Researcher: The target is the anaerobic ribonucleoside-triphosphate reductase-activating protein from the Terrabacteria group.

Target sequence: MRNPKPKEWTAEKFSKGKIADYKPFNFVDGDGVRCSIYVSGCPFACKGCYNKIVQNFNYGVDYTDELEERILNDLAQPYVQGLTLLGGEPFLNTQVLNRLVAKVRERFGDTKDIWSWSGYYWEELLQETDDKLWLLNHIDVLVDGRFELDKLDLNLRFRGSSNQRIIDVKKSLAQGEMVLWLDGKYDDI

Starting minibinder: MKRRYYIKSFPFPGNGEVFVIAKDNDIYVILLKKDGEHIPLGSIENPKDPEEVLENLVKSLEKYSKSGKLTAKTLEKILKKLGFEILKEIED

Folding the sequences together gives this model.
Amino acid sequence: MRNPKPKEWTAEKFSKGKIADYKPFNFVDGDGVRCSIYVSGCPFACKGCYNKIVQNFNYGVDYTDELEERILNDLAQPYVQGLTLLGGEPFLNTQVLNRLVAKVRERFGDTKDIWSWSGYYWEELLQETDDKLWLLNHIDVLVDGRFELDKLDLNLRFRGSSNQRIIDVKKSLAQGEMVLWLDGKYDDI
Amino acid sequence: MKRRYYIKSFPFPGNGEVFVIAKDNDIYVILLKKDGEHIPLGSIENPKDPEEVLENLVKSLEKYSKSGKLTAKTLEKILKKLGFEILKEIED
Repeated sequence: MRNPKPKEWTAEKFSKGKIADYKPFNFVDGDGVRCSIYVSGCPFACKGCYNKIVQNFNYGVDYTDELEERILNDLAQPYVQGLTLLGGEPFLNTQVLNRLVAKVRERFGDTKDIWSWSGYYWEELLQETDDKLWLLNHIDVLVDGRFELDKLDLNLRFRGSSNQRIIDVKKSLAQGEMVLWLDGKYDDI
Repeated sequence: MKRRYYIKSFPFPGNGEVFVIAKDNDIYVILLKKDGEHIPLGSIENPKDPEEVLENLVKSLEKYSKSGKLTAKTLEKILKKLGFEILKEIED
């Protein structure tokens, strides 16, 4: 597993703008019914990584205007709660994802929430580049932390290993300290 | 306690699935195609008794699904009987 120093990895250097998958309808990638976009590329090299093929930044297809409009149309459905950012590392694909998230906020405001996974921890993201900080400031829930095989727990909601946390981003930024989603009561529901 | 989401699916002709989704006090019926496309077929917004409507919908869908009679026509009849707005008409 690789542990980056602050600002060591940038989307500008790493991202190829590739999309590994788009799942327009699911309910396993966050709270409620989700539209999930899976970006490609992840340099953390976690032992036992669940999705090794998506670690390759060149894997997948280009992000197109057609895909973007499809995602926006799917999000407009009243039974869809929000957008989920997954795949490799969302915070190393900010050229694509910041564009998408900006349009989601423009079209829907806060009526659709945004969840994102990241191999970065909350504390690490606060020391990151402006593009990553922009993304962090425009999502609602962060599932943070690198997968750790020796902490694997199959009973965890939305996480693979017990070091990972589900963070209420807006409350955390407003209070100036990390606040867990549902005050940490997310494994009991 | 009121459920934020209720989700249940039923097999549908053509290798698709029909999903019943209750979100807050609204109920949606969705066709999920094999290719991942989801099409809203009907909705009812904030009915007088959302739990009763949901229960009746699910019971009807279970009955028709188990008997092999769940089709586009029978689904539309079930939805109209329960007061749903038809959002998309489909053919068998």

Modeller: All structures and outcomes here are computed predictions, not laboratory measurements.

Researcher: The first step is K23P in the binder's second strand. What happens?

Modeller: Predicted binding is reduced, so the starting design remains the current lead. Lys23 rests against target Tyr79, whereas proline finds no lasting contact. The binder shifts, bringing its Ile21 against target Val33. Proline lacks a backbone NH and may distort the strand.

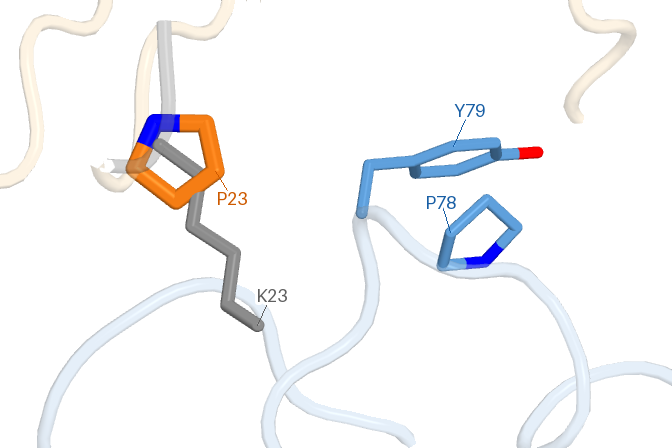
K23P near target Pro78 and Tyr79, with the old side chain gray, the new one orange and target residues blue. In every panel, a dashed line is a polar contact in that particular model; the text follows the consensus of the predictions, so the two can differ.

Researcher: What about L32V, in the third strand?

Modeller: It is expected to help, and joins the current lead. Both leucine and valine touch target Phe25, so the contacts don't explain the gain. Valine's branching near the backbone favors strands, which may steady this one.

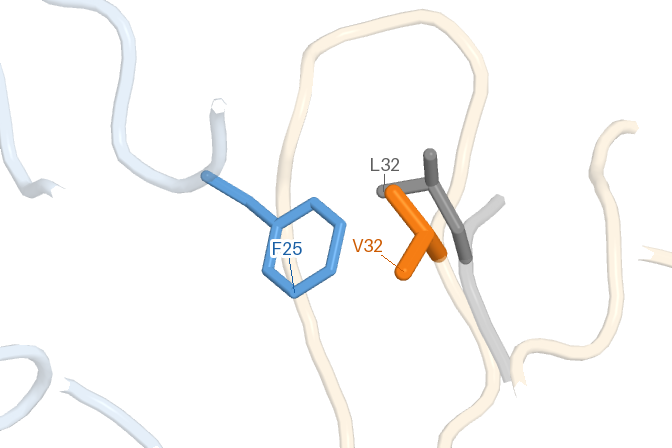
L32V beside target Phe25.

Researcher: And S67A, in the first helix?

Modeller: Predicted binding is unchanged, and the swap is dropped. Neither serine nor alanine makes a stable contact with the target.

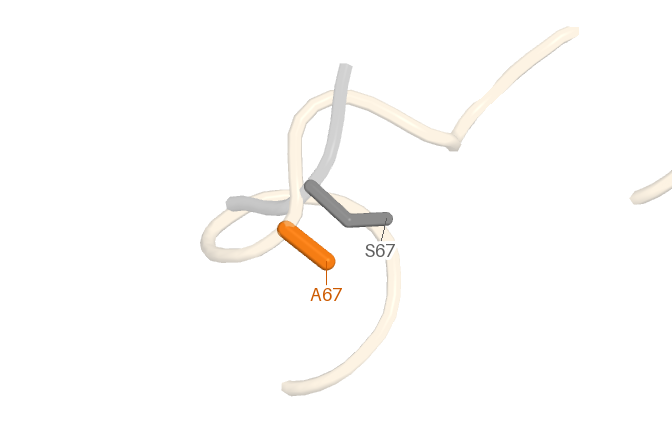
S67A, with no target residue near enough to show.

Researcher: What does Y5H do in the first strand?

Modeller: The predicted effect is neutral, so the binder keeps Tyr5. Tyrosine lies against target Gly32, Val33 and Gln81 and hydrogen-bonds to the backbone of Tyr79 and Gln81. The smaller histidine retains the Gly32 contact and a hydrogen bond to Gln81, while binder Pro40 gains target Tyr79. That seems an even trade.

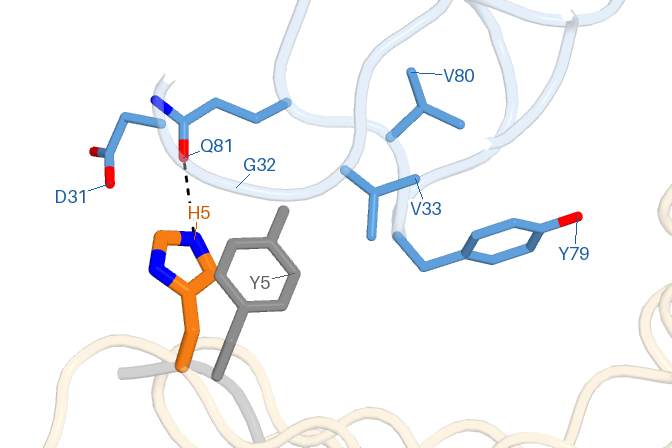
Y5H among target Gly32, Val33, Tyr79 and Gln81.

Researcher: How does Y28W fare, in the third strand?

Modeller: Expected affinity is about the same, and the binder keeps Tyr28. Either ring sits against target Pro78 and Tyr79, and binder Pro40 again picks up that tyrosine. The larger ring apparently adds little.

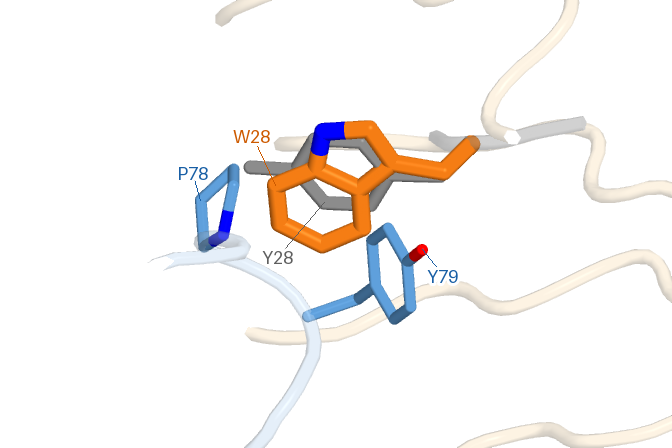
Y28W beside target Pro78 and Tyr79.

Researcher: And Y28Q at the same position?

Modeller: It is expected to hurt and is not kept. Glutamine still reaches target Tyr79 but loses Pro78. Aromatic rings stack well against proline, which may be why tyrosine and tryptophan both do better than this flexible, polar side chain.

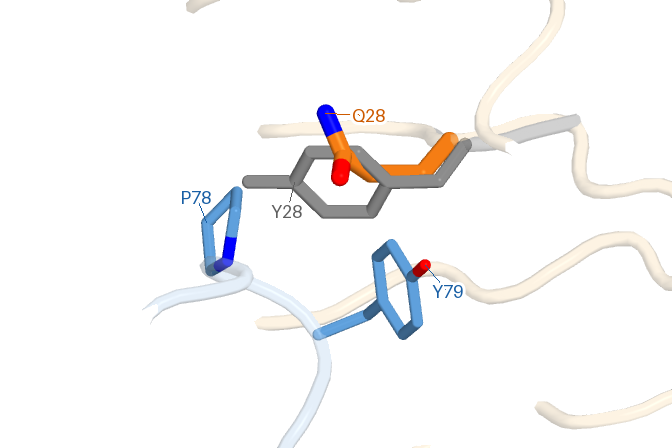
Y28Q near target Pro78 and Tyr79.

Researcher: What about Y28L/E37W, spanning the third and fourth strands?

Modeller: The predicted effect is strongly negative, and both swaps are discarded. Beforehand, binder Tyr28 covers target Pro78 and Tyr79, and binder Glu37 just grazes target Pro24. The variant cannot be placed reliably on the target, so its contacts are unknown. Losing the ring at position 28 may contribute, but so may the bulky new tryptophan.

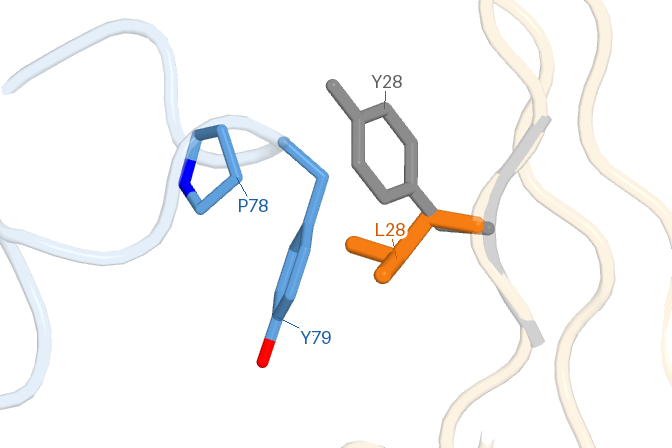
Y28L overlaid on the earlier design's pose, with target Pro78 and Tyr79.

Researcher: Next is I7V/I21Y, in the first two strands.

Modeller: Predicted binding holds level, so the current lead stands. Binder position 7 keeps target Phe27, while position 21 keeps target Tyr79 and exchanges Phe25 for Phe27 and Val33. Binder Tyr5, Ile30 and Pro40 gain contacts, but Tyr5 loses its packing with target Val33 and Gln81 and its hydrogen bond to Tyr79. The gains and losses may cancel.

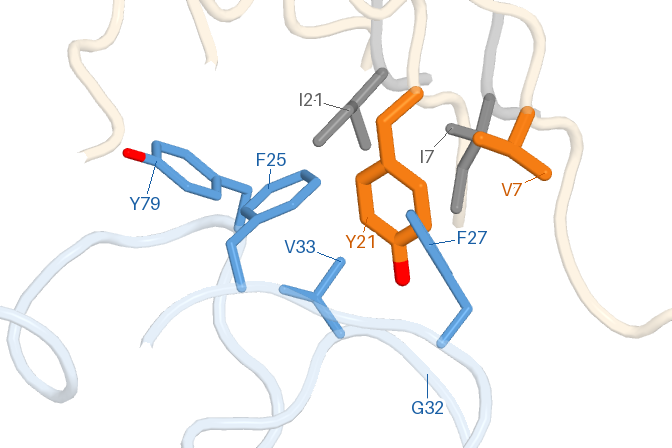
I7V/I21Y among target Phe25, Phe27, Val33 and Tyr79.

Researcher: And I21L/K23R, both in the second strand?

Modeller: The pair is expected to reduce affinity and is dropped. Leucine keeps target Tyr79 but trades Phe25 for Val33. Where lysine only brushes target Pro78 and Tyr79 in the current lead, arginine hydrogen-bonds to the Pro78 backbone and meets Gln81. Binder Ile30 and Pro40 gain contacts, but Tyr5 suffers the same losses as in the previous step. Neither swap can be blamed alone, and a new hydrogen bond clearly guarantees no gain.

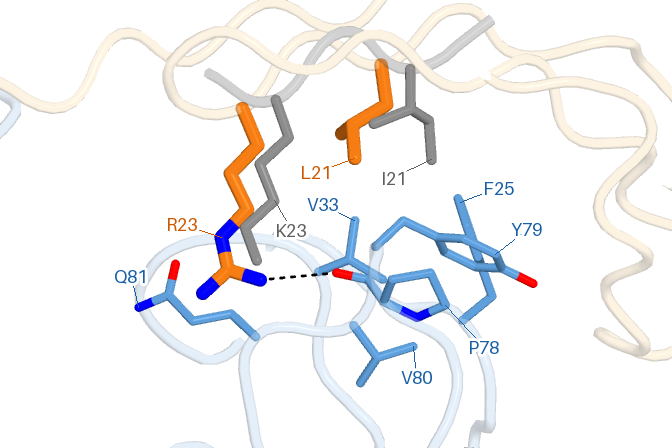
I21L/K23R with target Phe25, Val33, Pro78, Tyr79 and Gln81.

Researcher: Back in the first strand, what does Y5R do?

Modeller: It is expected neither to help nor to hurt, so tyrosine stays. Arginine gives up the ring's packing and backbone hydrogen bonds for a salt bridge with target Asp31. Pairing opposite charges appears to compensate.

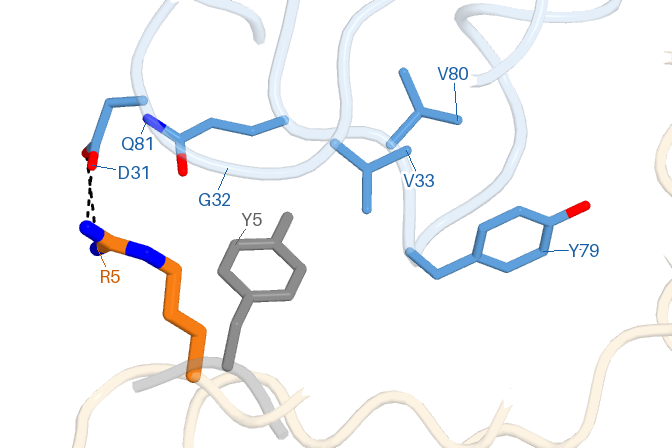
Y5R near target Asp31, Gly32, Val33 and Gln81.

Researcher: What about D35V, in a binder loop?

Modeller: Predicted binding is reduced, and aspartate stays. It only skims target Pro24, valine makes no persistent contact, and binder Pro40 loses target Gln77. Aspartate often suits turns better than valine, so the cost may come through the loop's shape.

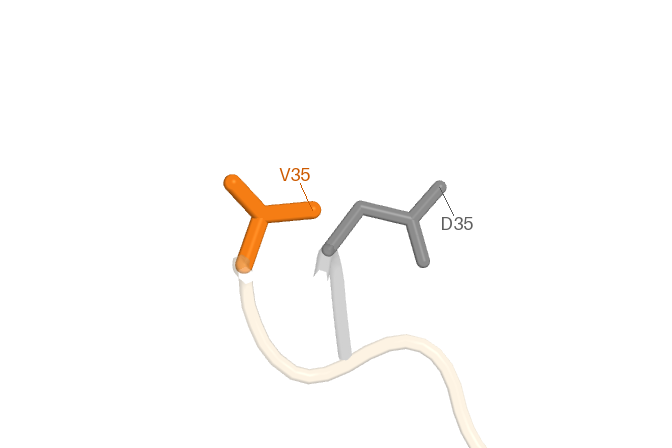
D35V, with no target residue close enough to draw.

Researcher: And F19L, in the second strand?

Modeller: It is expected to hurt badly and is rejected. Binder Phe19 spans target Phe25 and Phe27, while leucine reaches only Phe25. The binder moves: its Val32 loses target Phe25, and its His38 loses both target Asp74 and a hydrogen bond to the Pro24 backbone. The cluster of aromatic rings probably holds the neighboring strands in position on the target.

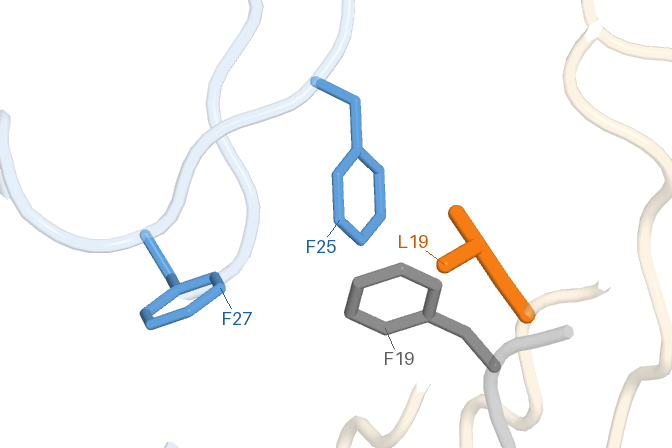
F19L beside target Phe25 and Phe27.

Researcher: How does I30V fare, in the third strand?

Modeller: It is expected to enhance affinity, and the current lead now carries L32V/I30V. Both side chains touch target Tyr79. Removing a methyl group may ease the fit around that ring, though the contacts themselves show no reason for the gain.

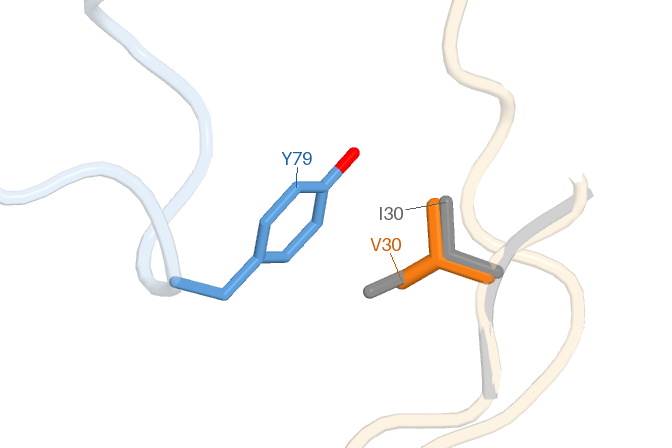
I30V beside target Tyr79.

Researcher: What does K77E do in the second helix?

Modeller: Predicted binding is essentially unchanged, so the swap is left out. Binder Pro40 gains target Tyr79, but neither lysine nor glutamate engages the target steadily, which probably explains why reversing the charge matters so little.

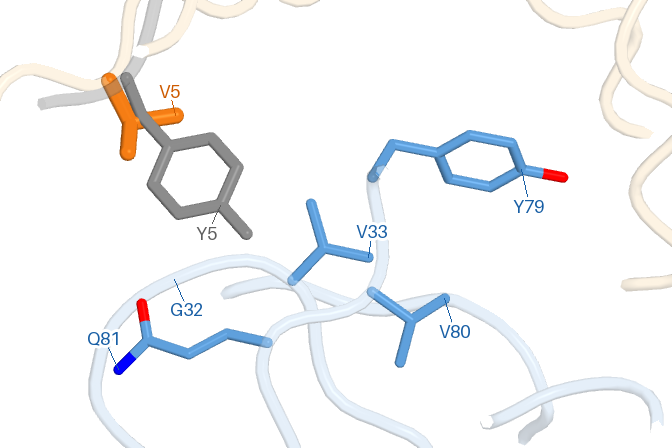
Y5V near target Gly32, Val33, Tyr79 and Gln81.

Researcher: That swap, Y5V, comes paired with Y28Q in the step just before K77E, made from the same current lead. How does Y5V/Y28Q fare?

Modeller: The predicted effect is negative, and neither swap is kept. Valine loses tyrosine's hold on target Gly32, Val33, Tyr79 and Gln81, and glutamine again loses target Pro78. The binder shifts, and its Lys23 leaves target Tyr79. Y28Q is already expected to hurt alone, so valine's share is unclear. The current lead is therefore the same before and after K77E.

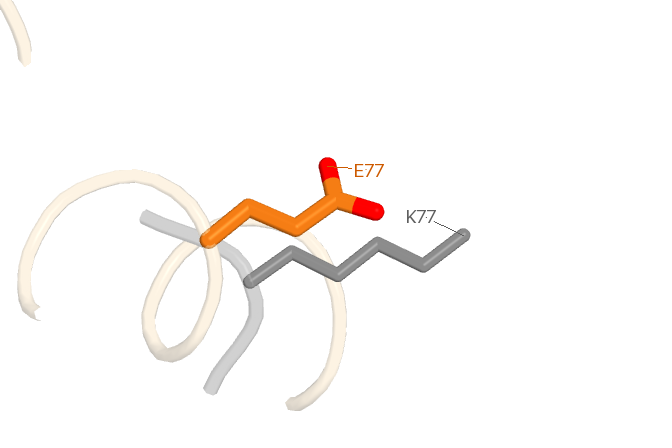
K77E, with no target residue near enough to show.

Researcher: And Y5H/V20A, in the first two strands?

Modeller: Predicted binding is improved, and both swaps enter the current lead. Histidine gives up target Val33 and Tyr79, keeps Gly32, and hydrogen-bonds to Asp31 and Gln81. Binder position 20 has no stable target contact either way. Binder Ile7 and Ile21 now reach target Val33, and binder Lys23 reaches target Gln81. Y5H alone is neutral on an earlier lead, so alanine may help the sheet settle, but V20A is never tried separately.

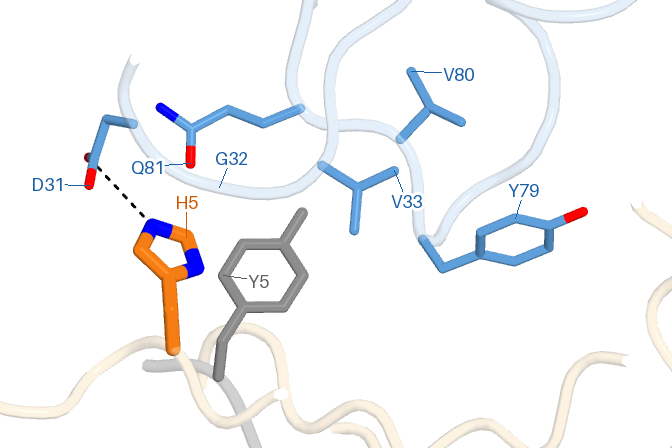
Y5H among target Asp31, Gly32, Val33 and Gln81.

Researcher: Which design is best overall?

Modeller: The one carrying Y5H/V20A/I30V/L32V, with a confidently modelled interface and far better predicted binding than the start.

Final sequence: MKRRHYIKSFPFPGNGEVFAIAKDNDIYVVLVKKDGEHIPLGSIENPKDPEEVLENLVKSLEKYSKSGKLTAKTLEKILKKLGFEILKEIED

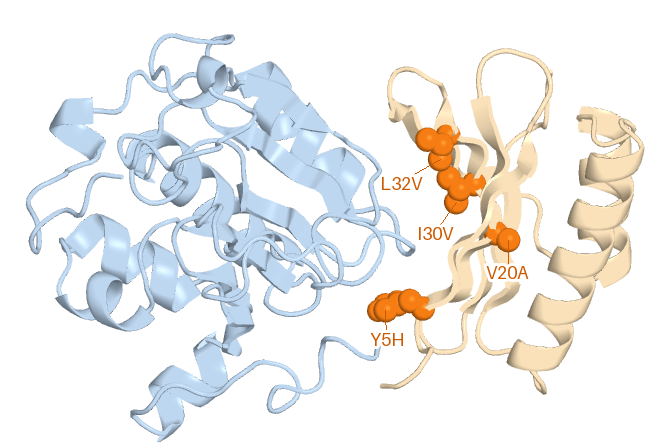
The final complex, with the target pale blue, the binder pale orange and the side chains changed by Y5H/V20A/I30V/L32V as orange spheres.

Researcher: So what does this target want from a binder?

Modeller: The predictions favor a sheet that lays hydrophobic side chains across the target's loop residues Phe25, Phe27, Val33, Pro78 and Tyr79. On the binder, that means phenylalanine at 19, an aromatic ring at 28, compact valines at 30 and 32, and hydrophobic support from Ile7 and Ile21. Binder His38 hydrogen-bonds to target Pro24 and Tyr79, and binder Pro40 meets target Gln77 and Tyr79, though neither position is varied. Binder position 5 accepts several hydrogen-bonding side chains, with histidine favored alongside Ala20.

The predictions disfavor giving up the binder's rings at 19 or 28, putting proline in the strand at 23, or replacing the loop's Asp35 with valine.